Biochemist: The target is a HEPN domain-containing protein from Thermoprotei: MGYEAWIKKALRYRDYAREDLINNRYDSAAFFAQQSVEFLLKGVLIKLTGSRPLTHSLSELLALLAKVLGVSVPEEAMRCAEALESHYIQARYPDARLNEYRKWEGEEAVKCMEALWEYVRQVAGGVA

The starting binder is an antibody Fv, numbered sequentially along each chain: VH: QVQLVQSGAEVKKPGASVKVSCKAFGYTFTTYKIHWVRQAPGQGLEWVGWINPKVGVTNYAQKFQGRVTMTRDTSISTAYMELSRLRSDDTAVYYCARWDPTKNFALYFDYWGQGTMVTVSS VL: DIQMTQSPSSVSASVGDRVTIACRASQSVEKALNWYQQRPGKAPQLLIYAASSLHSGVPSRFSGSGSGTDFTLTINSLQPEDFATYYCQQTFLDPFTFGGGTKLEIK

Computed backbone of the complex, before any changes:
Amino acid sequence: MGYEAWIKKALRYRDYAREDLINNRYDSAAFFAQQSVEFLLKGVLIKLTGSRPLTHSLSELLALLAKVLGVSVPEEAMRCAEALESHYIQARYPDARLNEYRKWEGEEAVKCMEALWEYVRQVAGGVA
Amino acid sequence: QVQLVQSGAEVKKPGASVKVSCKAFGYTFTTYKIHWVRQAPGQGLEWVGWINPKVGVTNYAQKFQGRVTMTRDTSISTAYMELSRLRSDDTAVYYCARWDPTKNFALYFDYWGQGTMVTVSS
Amino acid sequence: DIQMTQSPSSVSASVGDRVTIACRASQSVEKALNWYQQRPGKAPQLLIYAASSLHSGVPSRFSGSGSGTDFTLTINSLQPEDFATYYCQQTFLDPFTFGGGTKLEIK
């Protein structure tokens, strides 16, 4: 119940990010990459703890998951969470940046999304 | 050598509880999740849930939520599954299995206990 | 829940035959698909993980393939000890569901 909807959206948004990158929509790819990871982390935390986290920060959500599971967060995973979380604002609103998103920005966002999905699946034992 | 050794067969009446144990040998108990899977006679496999032995966090299939409790005692490298309010359709072999971490998408049960037959009959 | 459908439910074959067992998921499980062998009265044993990776100690006559929703287990030269029931399992999303099994009978 509850958590399933978050995981379903996380999976859908991951697909959107991948597709948007292939189709050269780099701002949209970065946005959906950020949204996918946020929804994944929230869905997993709801399942494991019964409560939805109030924060929108990917780095805080990731740290909370690691604390719940008694593991440490690799430096690369934390760096990816920090890099991704800015795209929620910057990729969503037309006036948040002075310049267009470049290809490498979309590629890095999707790469970080994939790395964070892999980490969460590894430590949580099977959510995605 | 990795091995999971389970407690012996149990016969219970409807309404009772059963607690099955799973003792781990040959690896660091707290670094791998323990999963529980059951198999009714002549039927397929059904996942019950897992416990993280390091911290005690559990994750149960919704079907068993409210009736199953998974615990562990790290001092003797032993995991437990307790199923309450037993019914005749809980009659099954209950397996514990180790969840081997990988860096790939696949997670799998590399070592299984021998199984514990739980029979629920009046 | 992700439904896992195996086919056939049983198969009868001779020593030396090639046998293929199919497993279909109700939604993509990417490569998070395992195959287990269960002999009568015994616990399941892992054969294949990550759709196609052979577990240590498993004979090379076993192979797995597939990604997404469609997967196969192949036994390339059936041996008498391969009499067993075979299960696929997805580990993409809980509950980690198993296929209904395929019983392999040796003629």

Where do they meet?

Structural biologist: The site includes helical target residues such as Y3, L11, R14, R18, K47, L48, L69, E118, R121 and Q122, plus loop residue G70 and the tail from A124 to A128. All structures and changes in binding here come from computation, not measurement.

Biochemist: What happens with VL D94S, in CDR-L3?

Structural biologist: It ranks far lower than the start. The aspartate hydrogen-bonds to target Y3 and forms a salt bridge with target K47. Serine is shorter and neutral, so it probably cannot sustain that pairing, though the mutant has no reliable pose to inspect.

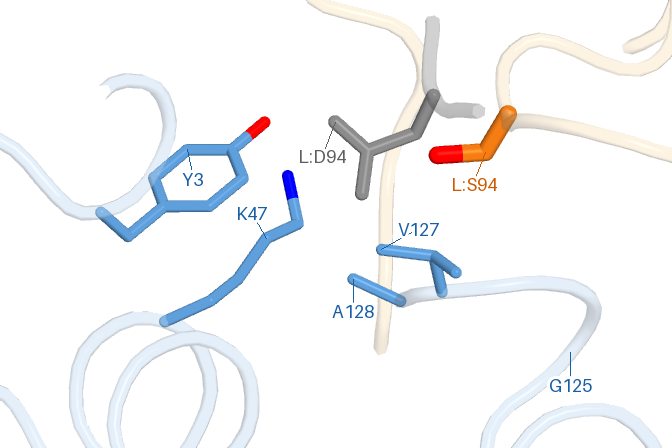
VL D94S is shown near target Y3 and K47, with the old side chain gray, the new one orange and target residues blue. Only one of the repeated predictions is pictured each time, with dashes for its possible hydrogen bonds; the text follows the consensus of the predictions, so the two can differ.

Biochemist: And VL D94E?

Structural biologist: This mutant is also predicted to bind much more weakly than the start, and its placement is uncertain. Glutamate keeps the charge but adds a methylene, suggesting that the carboxylate's exact position between target Y3 and K47 matters.

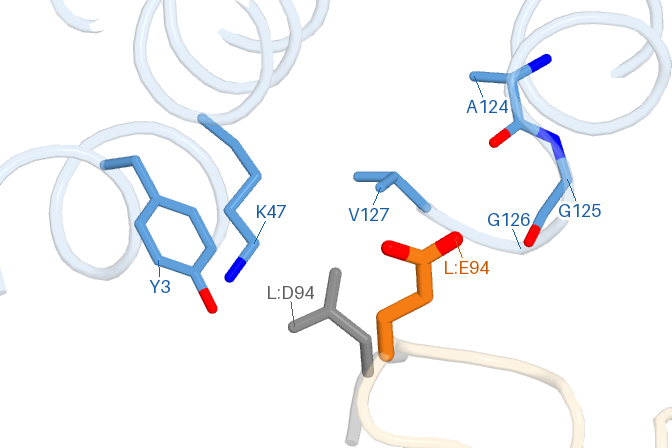
VL D94E is overlaid on the earlier pose beside target Y3 and K47.

Biochemist: How about VH N59S together with VL E30L?

Structural biologist: The calculation strongly disfavors the pair relative to the start. VH N59, in CDR-H2, rests against target K47 and hydrogen-bonds to it, while VL E30, in CDR-L1, forms salt bridges with target R14 and R18. Serine has less reach and leucine has no charge. Either could be responsible, and no dependable structure emerges.

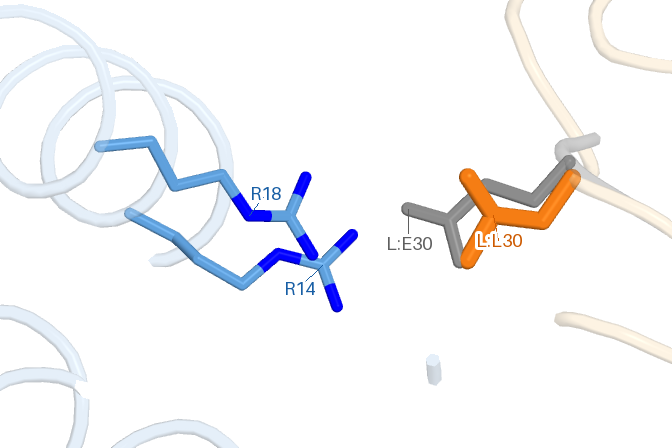
VL E30L is superimposed on the earlier pose with target R14 and R18.

Biochemist: What does VH F105R do in CDR-H3?

Structural biologist: It is expected to enhance affinity, and the mutant becomes the best design so far. Phenylalanine lies against target R121, whereas arginine lies against target E118 and makes a salt bridge with it. That charge pairing is a plausible source of the gain.

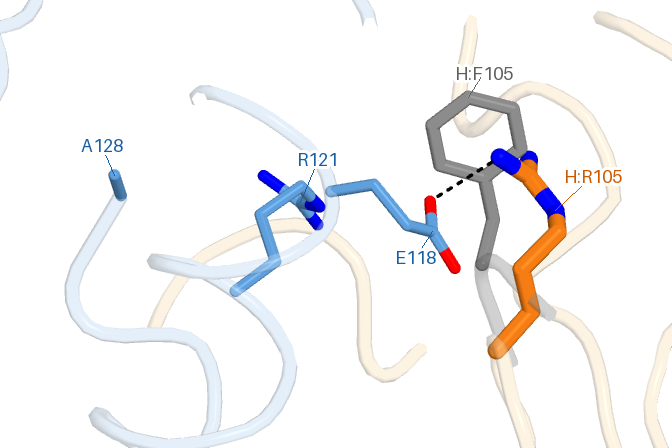
VH F105R appears with target E118 and R121.

Biochemist: With that carried forward, what about VH V55T?

Structural biologist: It ranks lower than the best design so far. This CDR-H2 valine makes a hydrophobic contact with target L69. Threonine is similar in size, but its hydroxyl presumably suits a leucine neighbor less well. The mutant's geometry is too uncertain to check.

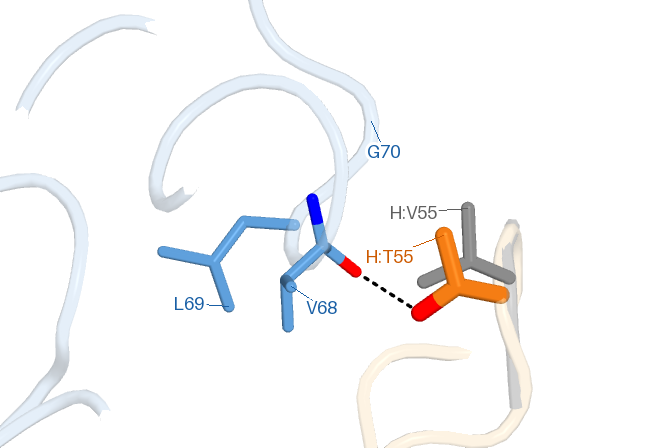
VH V55T is shown beside target V68, L69 and G70.

Biochemist: And VL A32Y, in CDR-L1?

Structural biologist: Predicted binding is essentially unchanged, so alanine stays. It has no consistent target contact, while tyrosine reaches target R121, and VL D94 gains contact with target G126. However, VH N59, W99 and L107 lose their packing against target L48, Q122 and G125, respectively. The gains and losses may cancel.

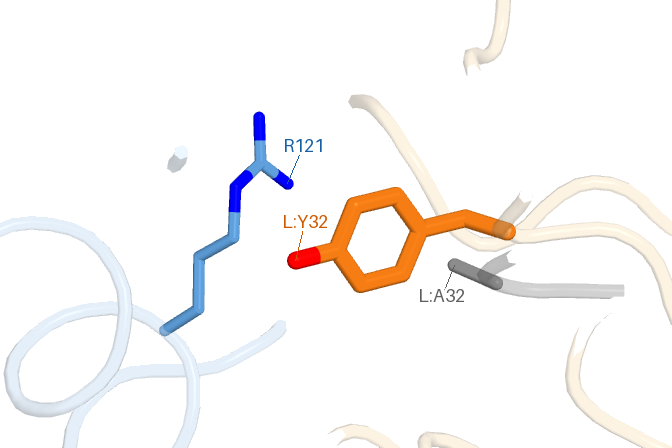
VL A32Y is drawn with target R121.

Biochemist: How does VL D94M fare?

Structural biologist: It is expected to reduce affinity sharply against the best design so far, and yields no trustworthy pose. The aspartate engages target Y3 and K47, and its backbone hydrogen-bonds to that of target G126. Methionine could in principle keep the backbone bond, but not the salt bridge. Together, the three replacements suggest a need for a short, acidic side chain.

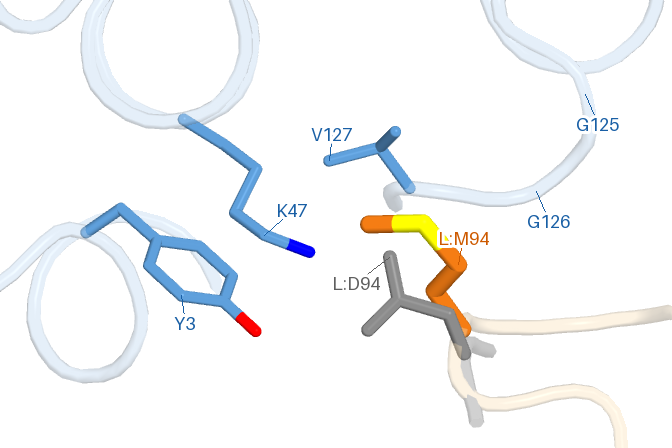
VL D94M is placed on the earlier pose near target Y3, K47 and G126.

Biochemist: What about combining VH W50E and VL E30N?

Structural biologist: That mutant ranks far below the best design so far. VH W50, in CDR-H2, sits against target L48, so glutamate would bring charge to a nonpolar contact. Asparagine at VL 30 removes the charge facing target R14 and R18. Both seem costly, but the complex cannot be modelled reliably and their effects are not separated.

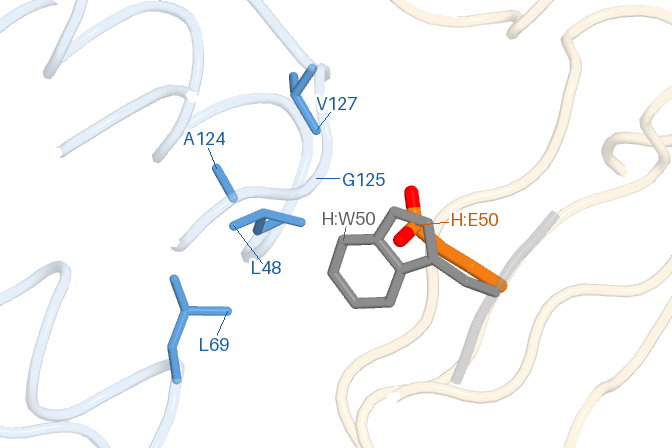
VH W50E is overlaid on the earlier pose with target L48, L69 and A124.

Biochemist: And VH L107K, in CDR-H3?

Structural biologist: It is heavily disfavored by the calculation, compared with the best design so far. Leucine nestles against target G125, which offers no countercharge for lysine. Burying a charge there may be the problem, although the mutant's binding mode is unresolved.

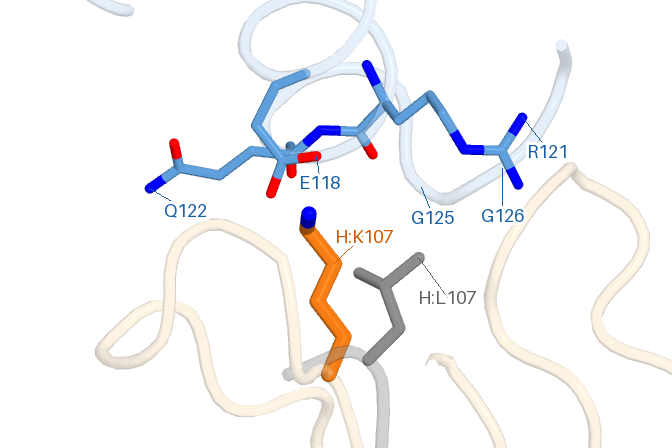
VH L107K is set on the earlier pose near target R121, Q122 and G125.

Biochemist: What comes of VL E30Y with VL F92V?

Structural biologist: The mutant is predicted to bind far more weakly than the best design so far. Tyrosine cannot reproduce the glutamate's salt bridges to target R14 and R18. In CDR-L3, valine offers less surface than the phenylalanine spanning target L11 and R121. Either loss could matter, and there is no convincing pose to consult.

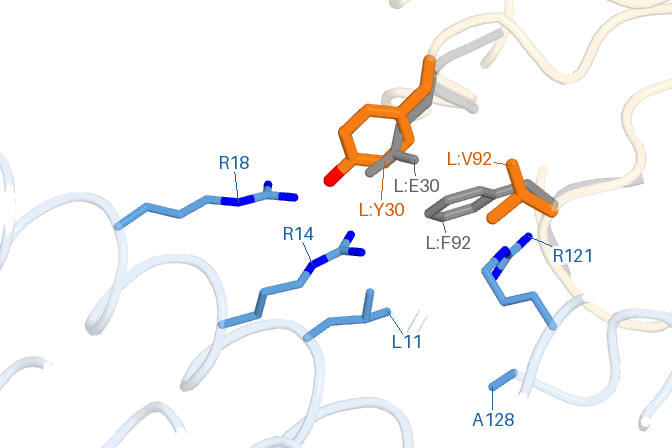
VL F92V and E30Y are superimposed on the earlier pose with target L11, R14, R18 and R121.

Biochemist: Back at VH 55, what does V55L give?

Structural biologist: It ranks much lower than the best design so far, with no well-defined placement. Leucine remains hydrophobic, but it is longer and branches differently, so it may crowd the contact valine makes with target L69. Taken with threonine, it suggests that both shape and nonpolar character count.

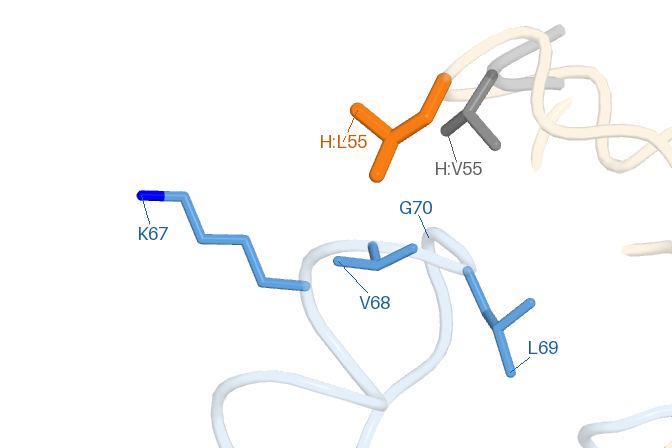
VH V55L appears alongside target K67, V68, L69 and G70.

Biochemist: And VH R105G?

Structural biologist: It ranks about level with the best design so far, which keeps its arginine. Glycine gives up the packing and salt bridge with target E118 and only grazes target R121. VH W99 and L107 also lose packing against target Q122 and G125. These contacts don't explain the tie, but it suggests that the earlier gain could owe as much to removing phenylalanine as to adding charge.

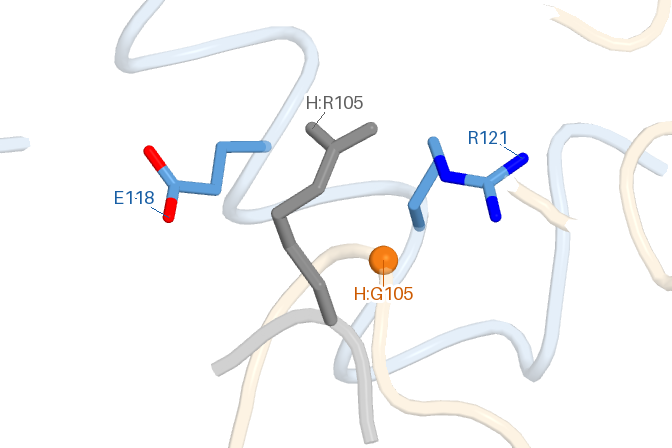
VH R105G is shown with target E118 and R121.

Biochemist: What about VH K33H, in CDR-H1?

Structural biologist: The modelled interface improves, making this the best design so far. Lysine hydrogen-bonds to the backbone of target V123, while histidine merely brushes target V123 and G125. Elsewhere, VH W50 gains packing against target G125, and the VH N104 backbone gains a hydrogen bond to target Q122. A shorter, mostly neutral side chain may let neighboring loops settle against the target.

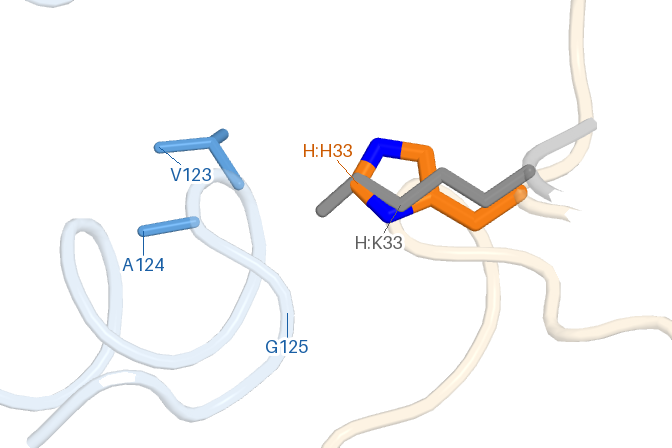
VH K33H is drawn beside target V123, A124 and G125.

Biochemist: Keeping that histidine, what happens with VH N104P plus VL A32Y?

Structural biologist: This mutant is predicted to bind much more tightly, and takes over as the best design so far. Proline, in CDR-H3, loses the backbone hydrogen bond to target Q122 and touches it only lightly. Tyrosine packs against target R121, which alanine scarcely reaches. Meanwhile, VH W99 gains a hydrogen bond to the target Q122 backbone, and VH L107 gains packing against target R121 and Q122.

Proline may stiffen the loop in a useful shape. But tyrosine's neutral result alone comes from a design without VH H33, and proline never appears alone, so neither can take sole credit.

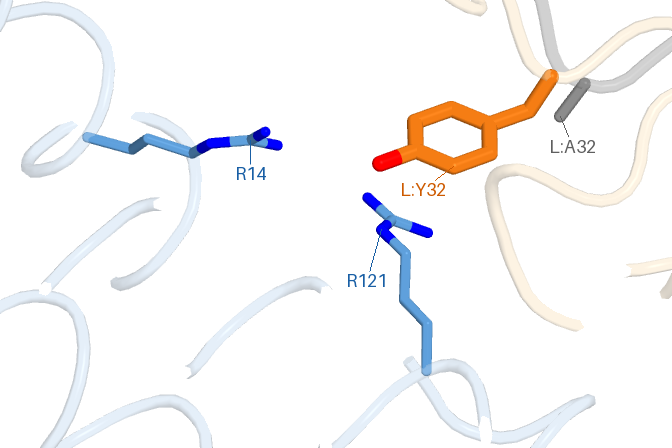
VL A32Y appears with target R14 and R121.

Biochemist: On that background, how do VL K31S and VL F92L fare together?

Structural biologist: The modelled interface deteriorates markedly, so neither is kept. At VL 31, in CDR-L1, neither lysine nor serine makes a persistent target contact. Leucine at VL 92 still meets target R121, but loses the phenylalanine's packing against target L11 and its backbone hydrogen bond to target R121. VH L107 also loses contact with that arginine, though VH W50 gains one with target L69. Losing the aromatic ring looks the likelier cause, but it isn't isolated.

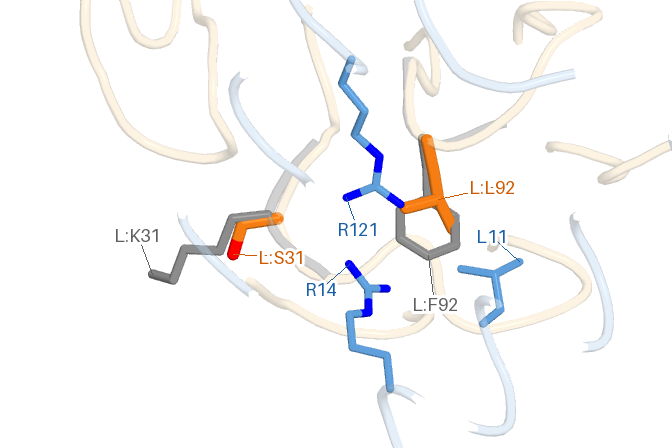
VL F92L and K31S are shown with target L11, R14 and R121.

Biochemist: Which design is best overall?

Structural biologist: The one carrying VH K33H, N104P and F105R with VL A32Y. It ranks far higher than the start, with a confidently predicted interface: VH: QVQLVQSGAEVKKPGASVKVSCKAFGYTFTTYHIHWVRQAPGQGLEWVGWINPKVGVTNYAQKFQGRVTMTRDTSISTAYMELSRLRSDDTAVYYCARWDPTKPRALYFDYWGQGTMVTVSS VL: DIQMTQSPSSVSASVGDRVTIACRASQSVEKYLNWYQQRPGKAPQLLIYAASSLHSGVPSRFSGSGSGTDFTLTINSLQPEDFATYYCQQTFLDPFTFGGGTKLEIK

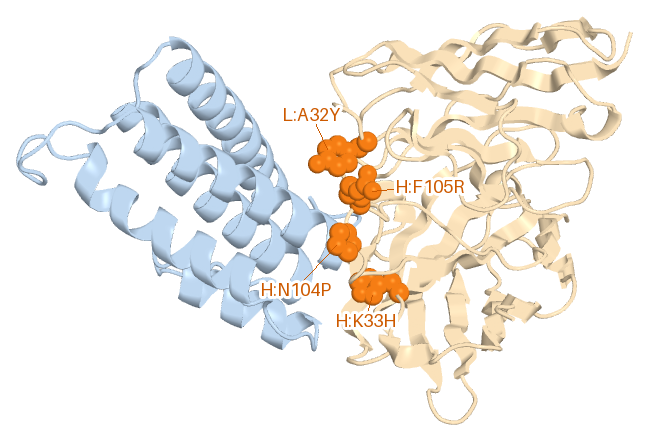
The whole complex shows the target in pale blue and the binder in pale orange, with side chains that differ from the start as orange spheres.

Biochemist: So what does this target want from a binder?

Structural biologist: The predictions favor aspartate at VL 94 for target Y3 and K47, compact, nonpolar valine at VH 55 for target L69, and hydrophobic leucine at VH 107 against target R121 and Q122. Judging only from paired replacements, they also favor an acid at VL 30 for target R14 and R18, asparagine at VH 59 for target K47, and aromatic rings at VH 50 and VL 92 for target L48 and L11.

Histidine is preferred to lysine at VH 33, and VH P104 with VL Y32 is favored as a pair. In that design, CDR-H3 surrounds target Q122 with backbone hydrogen bonds. VH R105 supplies one and no longer shows its salt bridge, and glycine does about as well there on an earlier background. The predictions argue against changing length or charge at VL 94, adding bulk or polarity at VH 55, or putting a charged side chain into the nonpolar contacts beside the target's tail.